# Fitting a nanobody to the aromatic loop of a flavodoxin-like protein

A tryptophan, sharing a loop with several phenylalanines and a methionine, was the landmark of this site. The target was a flavodoxin-like domain-containing protein from Trichococcus, and the binder was a nanobody.

Target sequence: MEIGIIVHSLTGNTLSVAERLQERLAADGHDVEIEQIKTIGEENTNENNSANIKLKSYPDPQAHDLLIIAGPVRGASASPVLKHYFSQVGQFENKPTLLFVTEFFPFPWMGGKNALKQMTALCEEHGADVIGSGVINWKNPRRERQIEDLLQQFSELAARMDQKIK

Starting nanobody: QLQLVESGGGLVQPGGSLRLSCEASGFTFSSYPMGWYRQAPGKQRELVAFIQDNGTGGVADSVKGRFTISRDNAKNTVYLQMNSLRPEDTAIYYCAAFKIIGNDLTLYWGKGTPVTVSS

Predicted complex (target, then binder):
């Protein structure tokens, strides 16, 4: 199955999880491509700078059989870069979609759950079929377990979707 | 000098309510995420409520539906509204400010305010 991972990453944390997910899904027999969203010009780490975002590219959300979208939590919300991306892309009706966020703070209720709720709503407004999601809490002492649980969950969901497509 | 002073604790019957306050000074309060921790006798300090500088917040599962966090940036104050209190909520409650520098997180603590839930 062809899987696209669209990722926004400020410090490399989200990208590092995406790379581990790519490795896991490739080992499962999927064809996995990571498409990193990068801004043109200065990218501000403060959540107050949302004006005039421009991206180097706008990956097509319909290019793959399964879509994975990931980004950092910013101000208890989805990243402004991902919000901008959603505002610029068209509909991707019935696209099976998985979501994850990386959050600095140790617990998902400290902002990560809200960010996922926003990303889910944005995907569903574009017609997507969101089939799973997760939060990685970077300051959680059990972060590695969170990552492994995410890899396992997404591996299982991708396998179910691969059988359905066939 | 960063200071956090909690108030509003006391003795309350089960099912009762208390409102804790934490007044901040010596830093730009509106720029800091804030939280409430509690420590019961013989237990580790645990985070029960968190609020971002933009006012978005939440509470731990153990107190969901009963506790609400809020902030008033004009008064440099964060609040914890505690409803439907139970004996297991008995603890010293601490206000915390979350300072982030790069990938480092430093917590600044208040002195604590004791809360006892007993008949």
């Amino acid at each position: 199955m062809e899987i696209g991972i669209i990722v926004h990453s400020l410090t490399g944390n989200t990208l590092s999880v995406a790379e581990r997910l790519q490795e896991r899904l490739a080992a499962d027999g999927h064809d996995v491509e990571i498409e990193q969203i990068k801004t043109i010009g200065e990218e501000n780490t403060n959540e107050n700078n949302s004006a005039n975002i421009k991206l180097k590219s706008y990956p097509d959300p319909q290019a793959h059989d399964l879509l994975i979208i990931a980004g950092p939590v910013r101000g208890a919300s989805a990243s402004p870069v991902l919000k901008h991306y959603f505002s610029q892309v068209g509909q991707f009706e019935n696209k099976p979609t998985l979501l994850f966020v990386t959050e600095f703070f140790p617990f998902p209720w400290m902002g990560g759950k809200n960010a996922l709720k926003q990303m889910t709503a944005l995907c569903e407004e574009h017609g997507a079929d969101v089939i799973g999601s997760g939060v990685i809490n970077w300051k959680n002492p059990r972060r590695e377990r969170q990552i492994e649980d995410l890899l396992q969950q997404f591996s299982e969901l991708a396998a179910r979707m691969d059988q359905k497509i066939k | 000098q960063l200071q956090l002073v909690e108030s509003g604790g006391g003795l309350v019957q089960p099912g009762g309510s208390l409102r804790l306050s934490c007044e901040a000074s010596g830093f730009t309060f509106s720029s800091y995420p804030m939280g409430w921790y509690r420590q019961a006798p013989g237990k580790q300090r645990e985070l029960v409520a968190f609020i971002q500088d933009n006012g978005t917040g939440g509470v731990a599962d153990s107190v969901k539906g009963r506790f609400t966090i809020s902030r008033d940036n004009a008064k440099n104050t964060v609040y914890l509204q505690m409803n439907s209190l139970r004996p297991e909520d008995t603890a010293i409650y601490y206000c915390a400010a979350f300072k982030i520098i790069g990938n480092d997180l430093t917590l600044y603590w208040g002195k604590g305010t004791p809360v006892t839930v007993s008949s």

Every structure and outcome here was computed, and no affinity was measured. Residues are numbered sequentially along each chain, rather than by an antibody scheme.

In the starting model, the nanobody's Pro33, Phe50, Phe98, Ile100 and Leu105 gathered around the target's Phe105, while framework residues Leu47 and Ala60 lay against the target's Trp109. Binder residues Gln52, Asn54 and Thr56, in CDR2, covered a second patch at the target's Gly75 and Ala76. Each step made one swap in the running best, initially this design.

## Leucine in place of Phe50

With leucine in place of Phe50 in CDR2, predicted affinity fell. The phenylalanine had rested against the target's Phe105, Trp109 and Met110, whereas the variant could not be placed reliably on the target. Leucine is hydrophobic too, but it probably could not replace a broad, flat ring among these aromatic and sulfur-bearing neighbours.

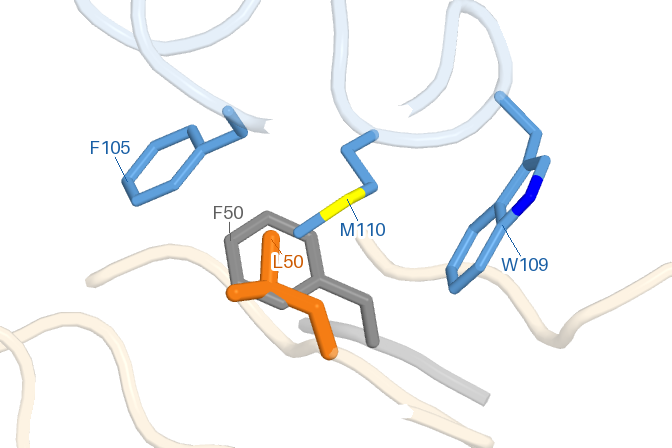
Leucine in place of Phe50, with the old side chain gray, the new one orange, and the target's Phe105, Trp109 and Met110 blue. Each close-up shows one of several predicted models, with close polar atoms joined by dashes; the text counts only contacts that most of the models share.

## Tryptophan in place of Gly102

Tryptophan in place of Gly102 in CDR3 came out behind in the prediction. The glycine had only grazed the target's Phe104, and the variant gave no trustworthy binding geometry. There may have been no room for an indole, or the loop may have needed the backbone freedom of glycine.

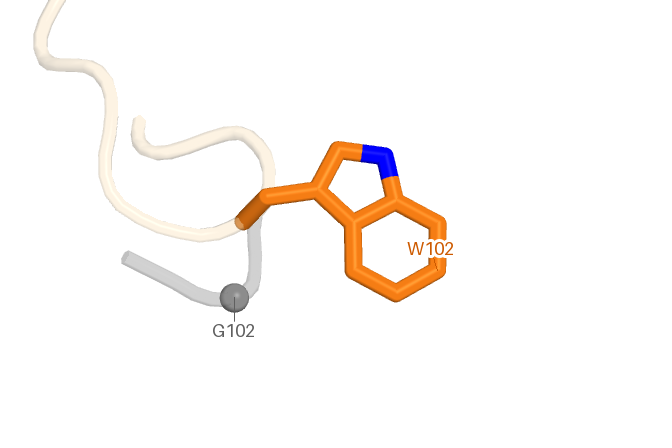
Tryptophan in place of Gly102, with no target residue near enough to be drawn.

## Tyrosine in place of Phe50

Predicted affinity dropped with tyrosine in place of Phe50. The model was too uncertain to show what became of the ring's contacts with the target's Phe105, Trp109 and Met110. Since tyrosine adds only a hydroxyl, a plausible cost was crowding or burying that polar group in a greasy cluster.

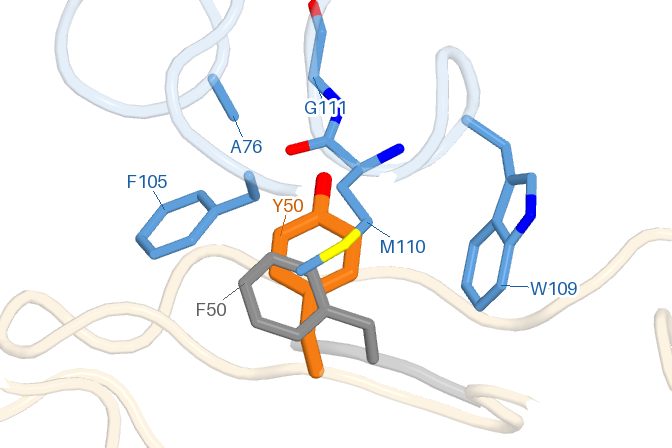
Tyrosine in place of Phe50, with the target's Ala76, Phe105, Trp109, Met110 and Gly111.

## Tyrosine in place of Phe98

This step put tyrosine in place of Phe98 in CDR3, and the variant came out behind in the prediction. The original ring had leaned on the target's Phe105 and Met110, but no dependable arrangement emerged for the new one. Neither target side chain is a good partner for a hydroxyl, which may explain the loss.

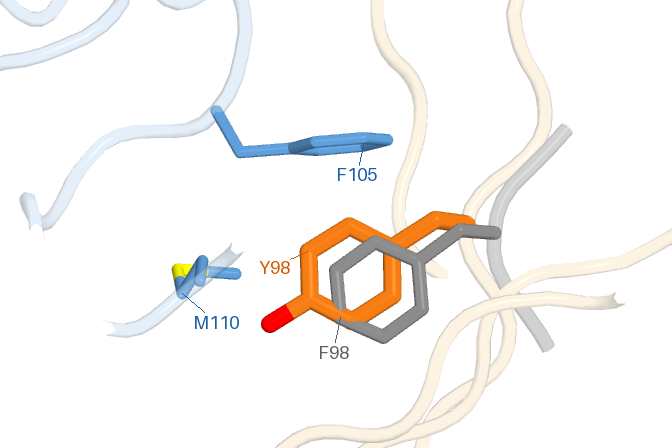
Tyrosine in place of Phe98, beside the target's Phe105 and Met110.

## Tyrosine in place of Ile100

Tyrosine in place of Ile100 lowered predicted affinity. This CDR3 isoleucine had nestled against the target's Phe104 and Phe105, and the swap left the nanobody's position in doubt. An aromatic surface does not always welcome another ring, and the compact, branched side chain presumably fitted better.

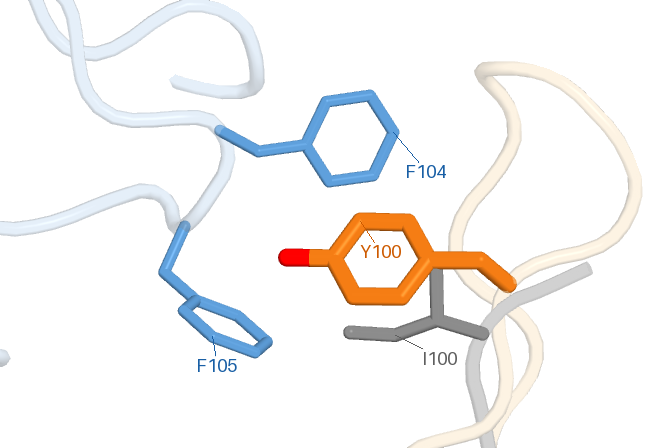
Tyrosine in place of Ile100, next to the target's Phe104 and Phe105.

## Phenylalanine in place of Asn103

The variant with phenylalanine in place of Asn103 came out behind in the prediction, leaving the starting design as the running best. The backbone of this CDR3 asparagine had hydrogen-bonded to the target's Lys139, while the variant had no well-defined complex. A backbone bond can in principle survive a swap, so the bulky ring may have acted by disturbing the loop's shape.

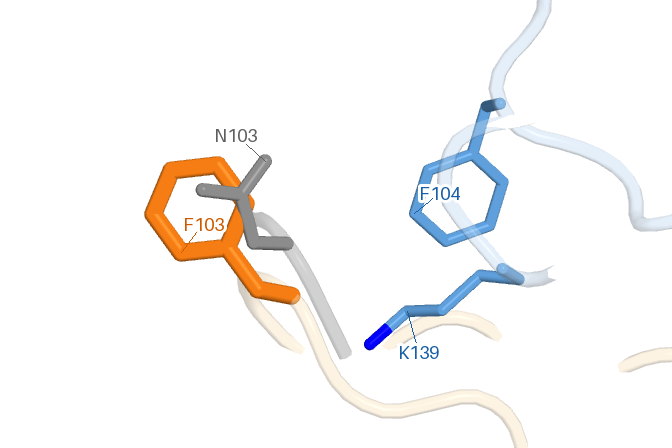
Phenylalanine in place of Asn103, with the target's Phe104 and Lys139.

## Tyrosine in place of Leu105

With tyrosine in place of Leu105 in CDR3, predicted affinity rose, and the variant became the running best. The leucine had touched the target's Phe104 and Phe105, whereas the tyrosine lay against Phe104, Pro106 and Lys139. Its longer reach probably suited this edge of the patch, since aromatic rings sit well on proline and along the carbon chain of lysine.

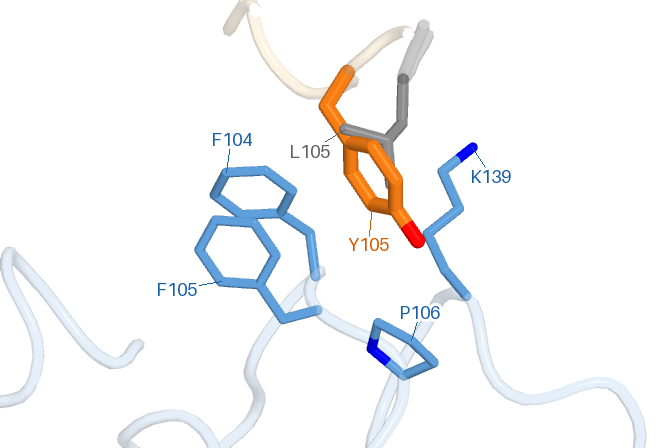
Tyrosine in place of the binder's Leu105, among the target's Phe104, Phe105, Pro106 and Lys139.

## Arginine in place of Phe98

Predicted affinity fell sharply with arginine in place of Phe98. In the running best the ring had sat against the target's Met110, and the arginine variant found no convincing way to dock. Burying a charge without a partner is costly. Together with the tyrosine result, this suggested that the position needed a nonpolar side chain.

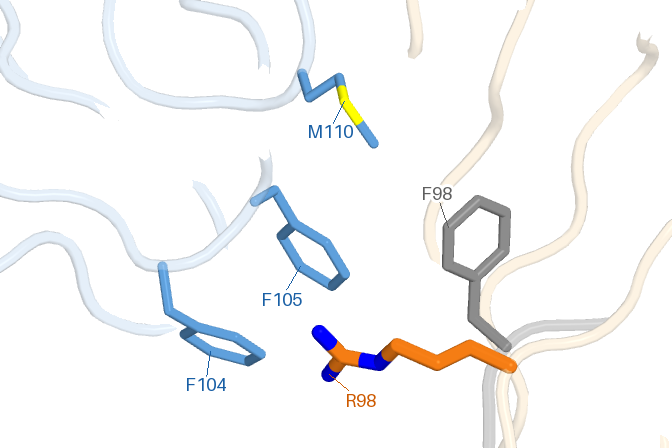
Arginine in place of Phe98, laid onto the earlier design's pose, with the target's Phe104, Phe105 and Met110.

## Tyrosine in place of Asn54

Tyrosine in place of Asn54 in CDR2 came out behind in the prediction. The asparagine had hydrogen-bonded to the backbone of the target's Gly75. The tyrosine bonded to the backbone of both Gly75 and Ala76 and also pressed against Gly75. These apparently richer contacts did not explain the loss, and the asparagine stayed.

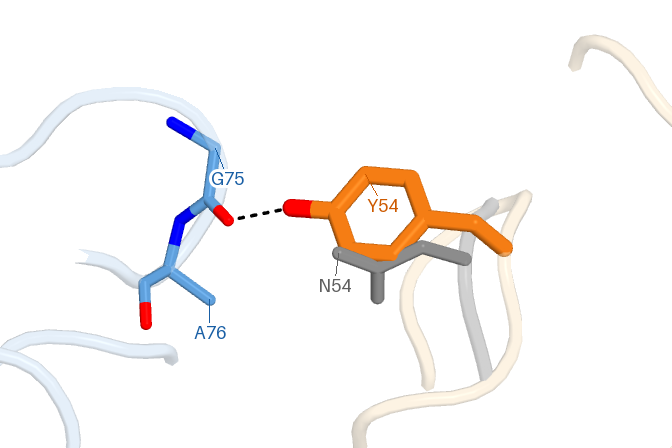
Tyrosine in place of Asn54, beside the target's Gly75 and Ala76.

## Arginine in place of Asp53

Arginine in place of Asp53 in CDR2 came out ahead in the prediction and was carried forward. Neither residue held a consistent contact with the target in this comparison, although the binder's neighbouring Gln52 regained its touch on the target's Gly75. Reversing the charge may have suited the target's nearby Glu47, but the contacts at this step did not establish that.

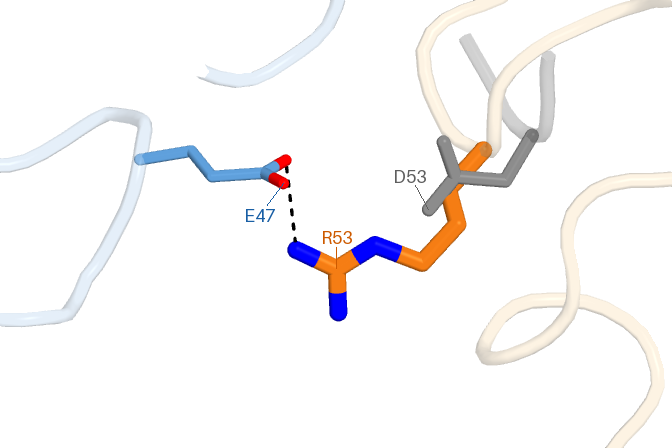
Arginine in place of Asp53, with the target's Glu47.

## Phenylalanine in place of Val59

Predicted affinity was essentially unchanged with phenylalanine in place of Val59, and the swap was not kept. Both side chains, at the end of CDR2, merely brushed the target's Trp109. Elsewhere, the binder's Gln52 gained a hydrogen bond to the backbone of the target's Met110, while the binder's Asn103 traded its bond to Lys139 for contact with the target's Thr11. These shifts brought no net benefit.

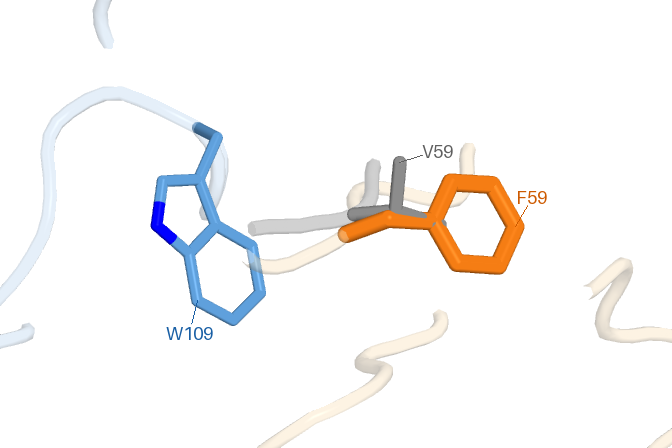
Phenylalanine in place of Val59, near the target's Trp109.

## Leucine in place of Val59

Leucine in place of Val59 came out level in the prediction, so the valine remained. Like valine, it only skimmed the target's Trp109, suggesting that this position was too peripheral for extra hydrophobic bulk to help.

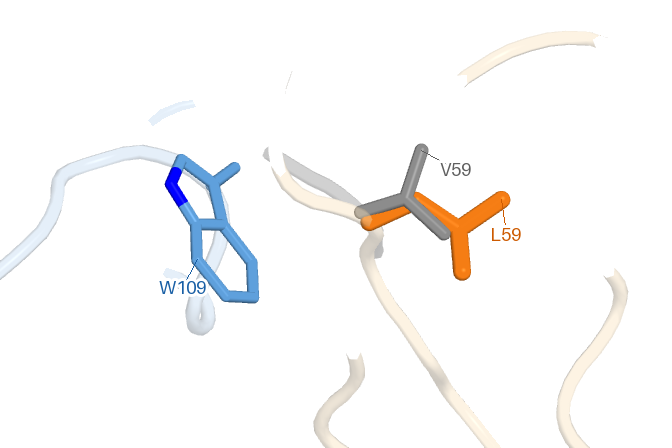
Leucine in place of Val59, near the target's Trp109.

## Isoleucine in place of Thr56

With isoleucine in place of Thr56 in CDR2, predicted affinity rose steeply, and the swap joined Arg53 and Tyr105 in the running best. Both old and new side chains rested on the target's Ala76, and the binder's Tyr105 renewed its contact with the target's Lys139. Isoleucine keeps threonine's branching but has an ethyl group instead of the hydroxyl, probably a better match for alanine's methyl. The contacts alone did not account for so large a gain.

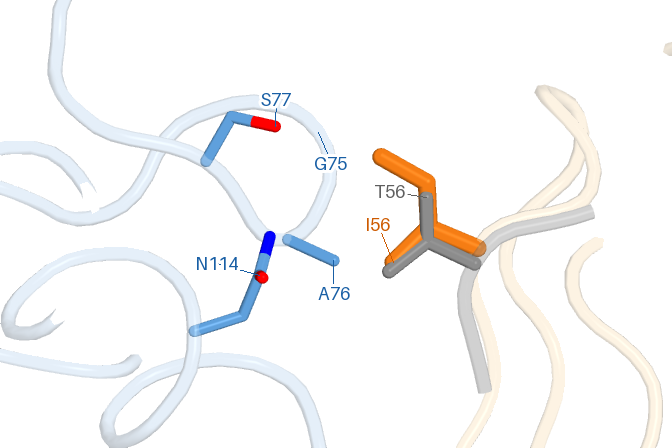
Isoleucine in place of Thr56, with the target's Gly75, Ala76, Ser77 and Asn114.

## Tyrosine in place of Val59

Tyrosine in place of Val59 left the variant behind in the prediction. Its contact with the target's Trp109 was as marginal as valine's and offered no explanation. Phenylalanine had been neutral here, which hinted at the hydroxyl, although that comparison was made before Ile56 was present.

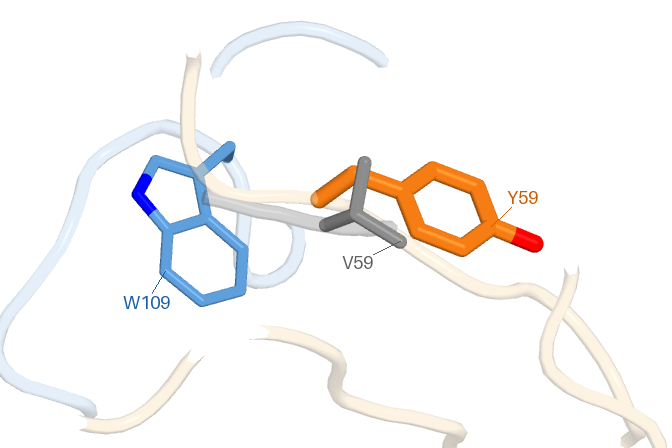
Tyrosine in place of Val59, near the target's Trp109.

## Isoleucine in place of Phe50

Isoleucine in place of Phe50 came out far behind in the prediction. It still reached the target's Phe105, Trp109 and Met110, and the binder's Gln52 gained a hydrogen bond to the Met110 backbone. However, the binder's Leu47, Ile100 and Tyr105 lost contact with the target's Phe107, Phe105 and Lys139, respectively. The phenyl ring seemed to seat the whole interface in a way that none of its replacements could.

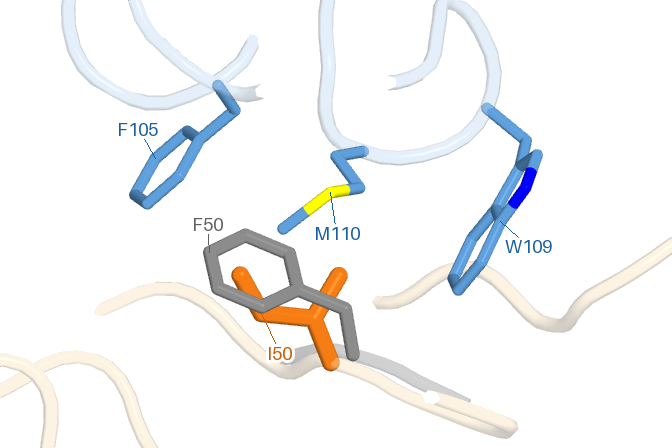
Isoleucine in place of Phe50, against the target's Phe105, Trp109 and Met110.

## The design with Arg53, Ile56 and Tyr105

The best design overall carried arginine in place of Asp53, isoleucine in place of Thr56 and tyrosine in place of Leu105. It came out far ahead of the start in the prediction.

Final nanobody: QLQLVESGGGLVQPGGSLRLSCEASGFTFSSYPMGWYRQAPGKQRELVAFIQRNGIGGVADSVKGRFTISRDNAKNTVYLQMNSLRPEDTAIYYCAAFKIIGNDYTLYWGKGTPVTVSS

Its interface was modelled with confidence. The binder's Arg53 formed a salt bridge with the target's Glu47, supporting the electrostatic reading of that swap, and the binder's Asp104 formed another with the target's Lys139. Tyr105 lay across the target's Phe104, Phe105, Pro106 and Lys139.

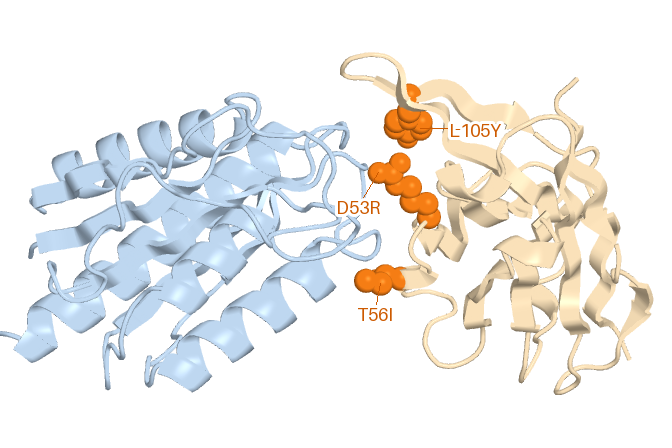
The final complex, with the target pale blue, the nanobody pale orange, and the changed side chains Arg53, Ile56 and Tyr105 as orange spheres.

## What this target wanted from a binder

The predictions favored a closely fitted, nonpolar core against the target's loop from Phe104 to Met110: phenylalanines at binder positions 50 and 98 and isoleucine at 100. Framework residues Leu47 and Ala60 also met this loop but were never varied. Around that core, the predictions favored tyrosine at 105 reaching the target's Pro106 and Lys139, a branched hydrophobic residue at 56 over the target's Ala76, and arginine at 53 near the target's Glu47.

They disfavored a hydroxyl at 50 or 98, an aliphatic replacement at 50, a positive charge at 98, and the large rings tried in place of Asn54, Ile100, Gly102 and Asn103. Extra bulk at 59 was neutral at best. Predicted affinity rose when the core was left intact and the residues around it were matched to their neighbours on the target.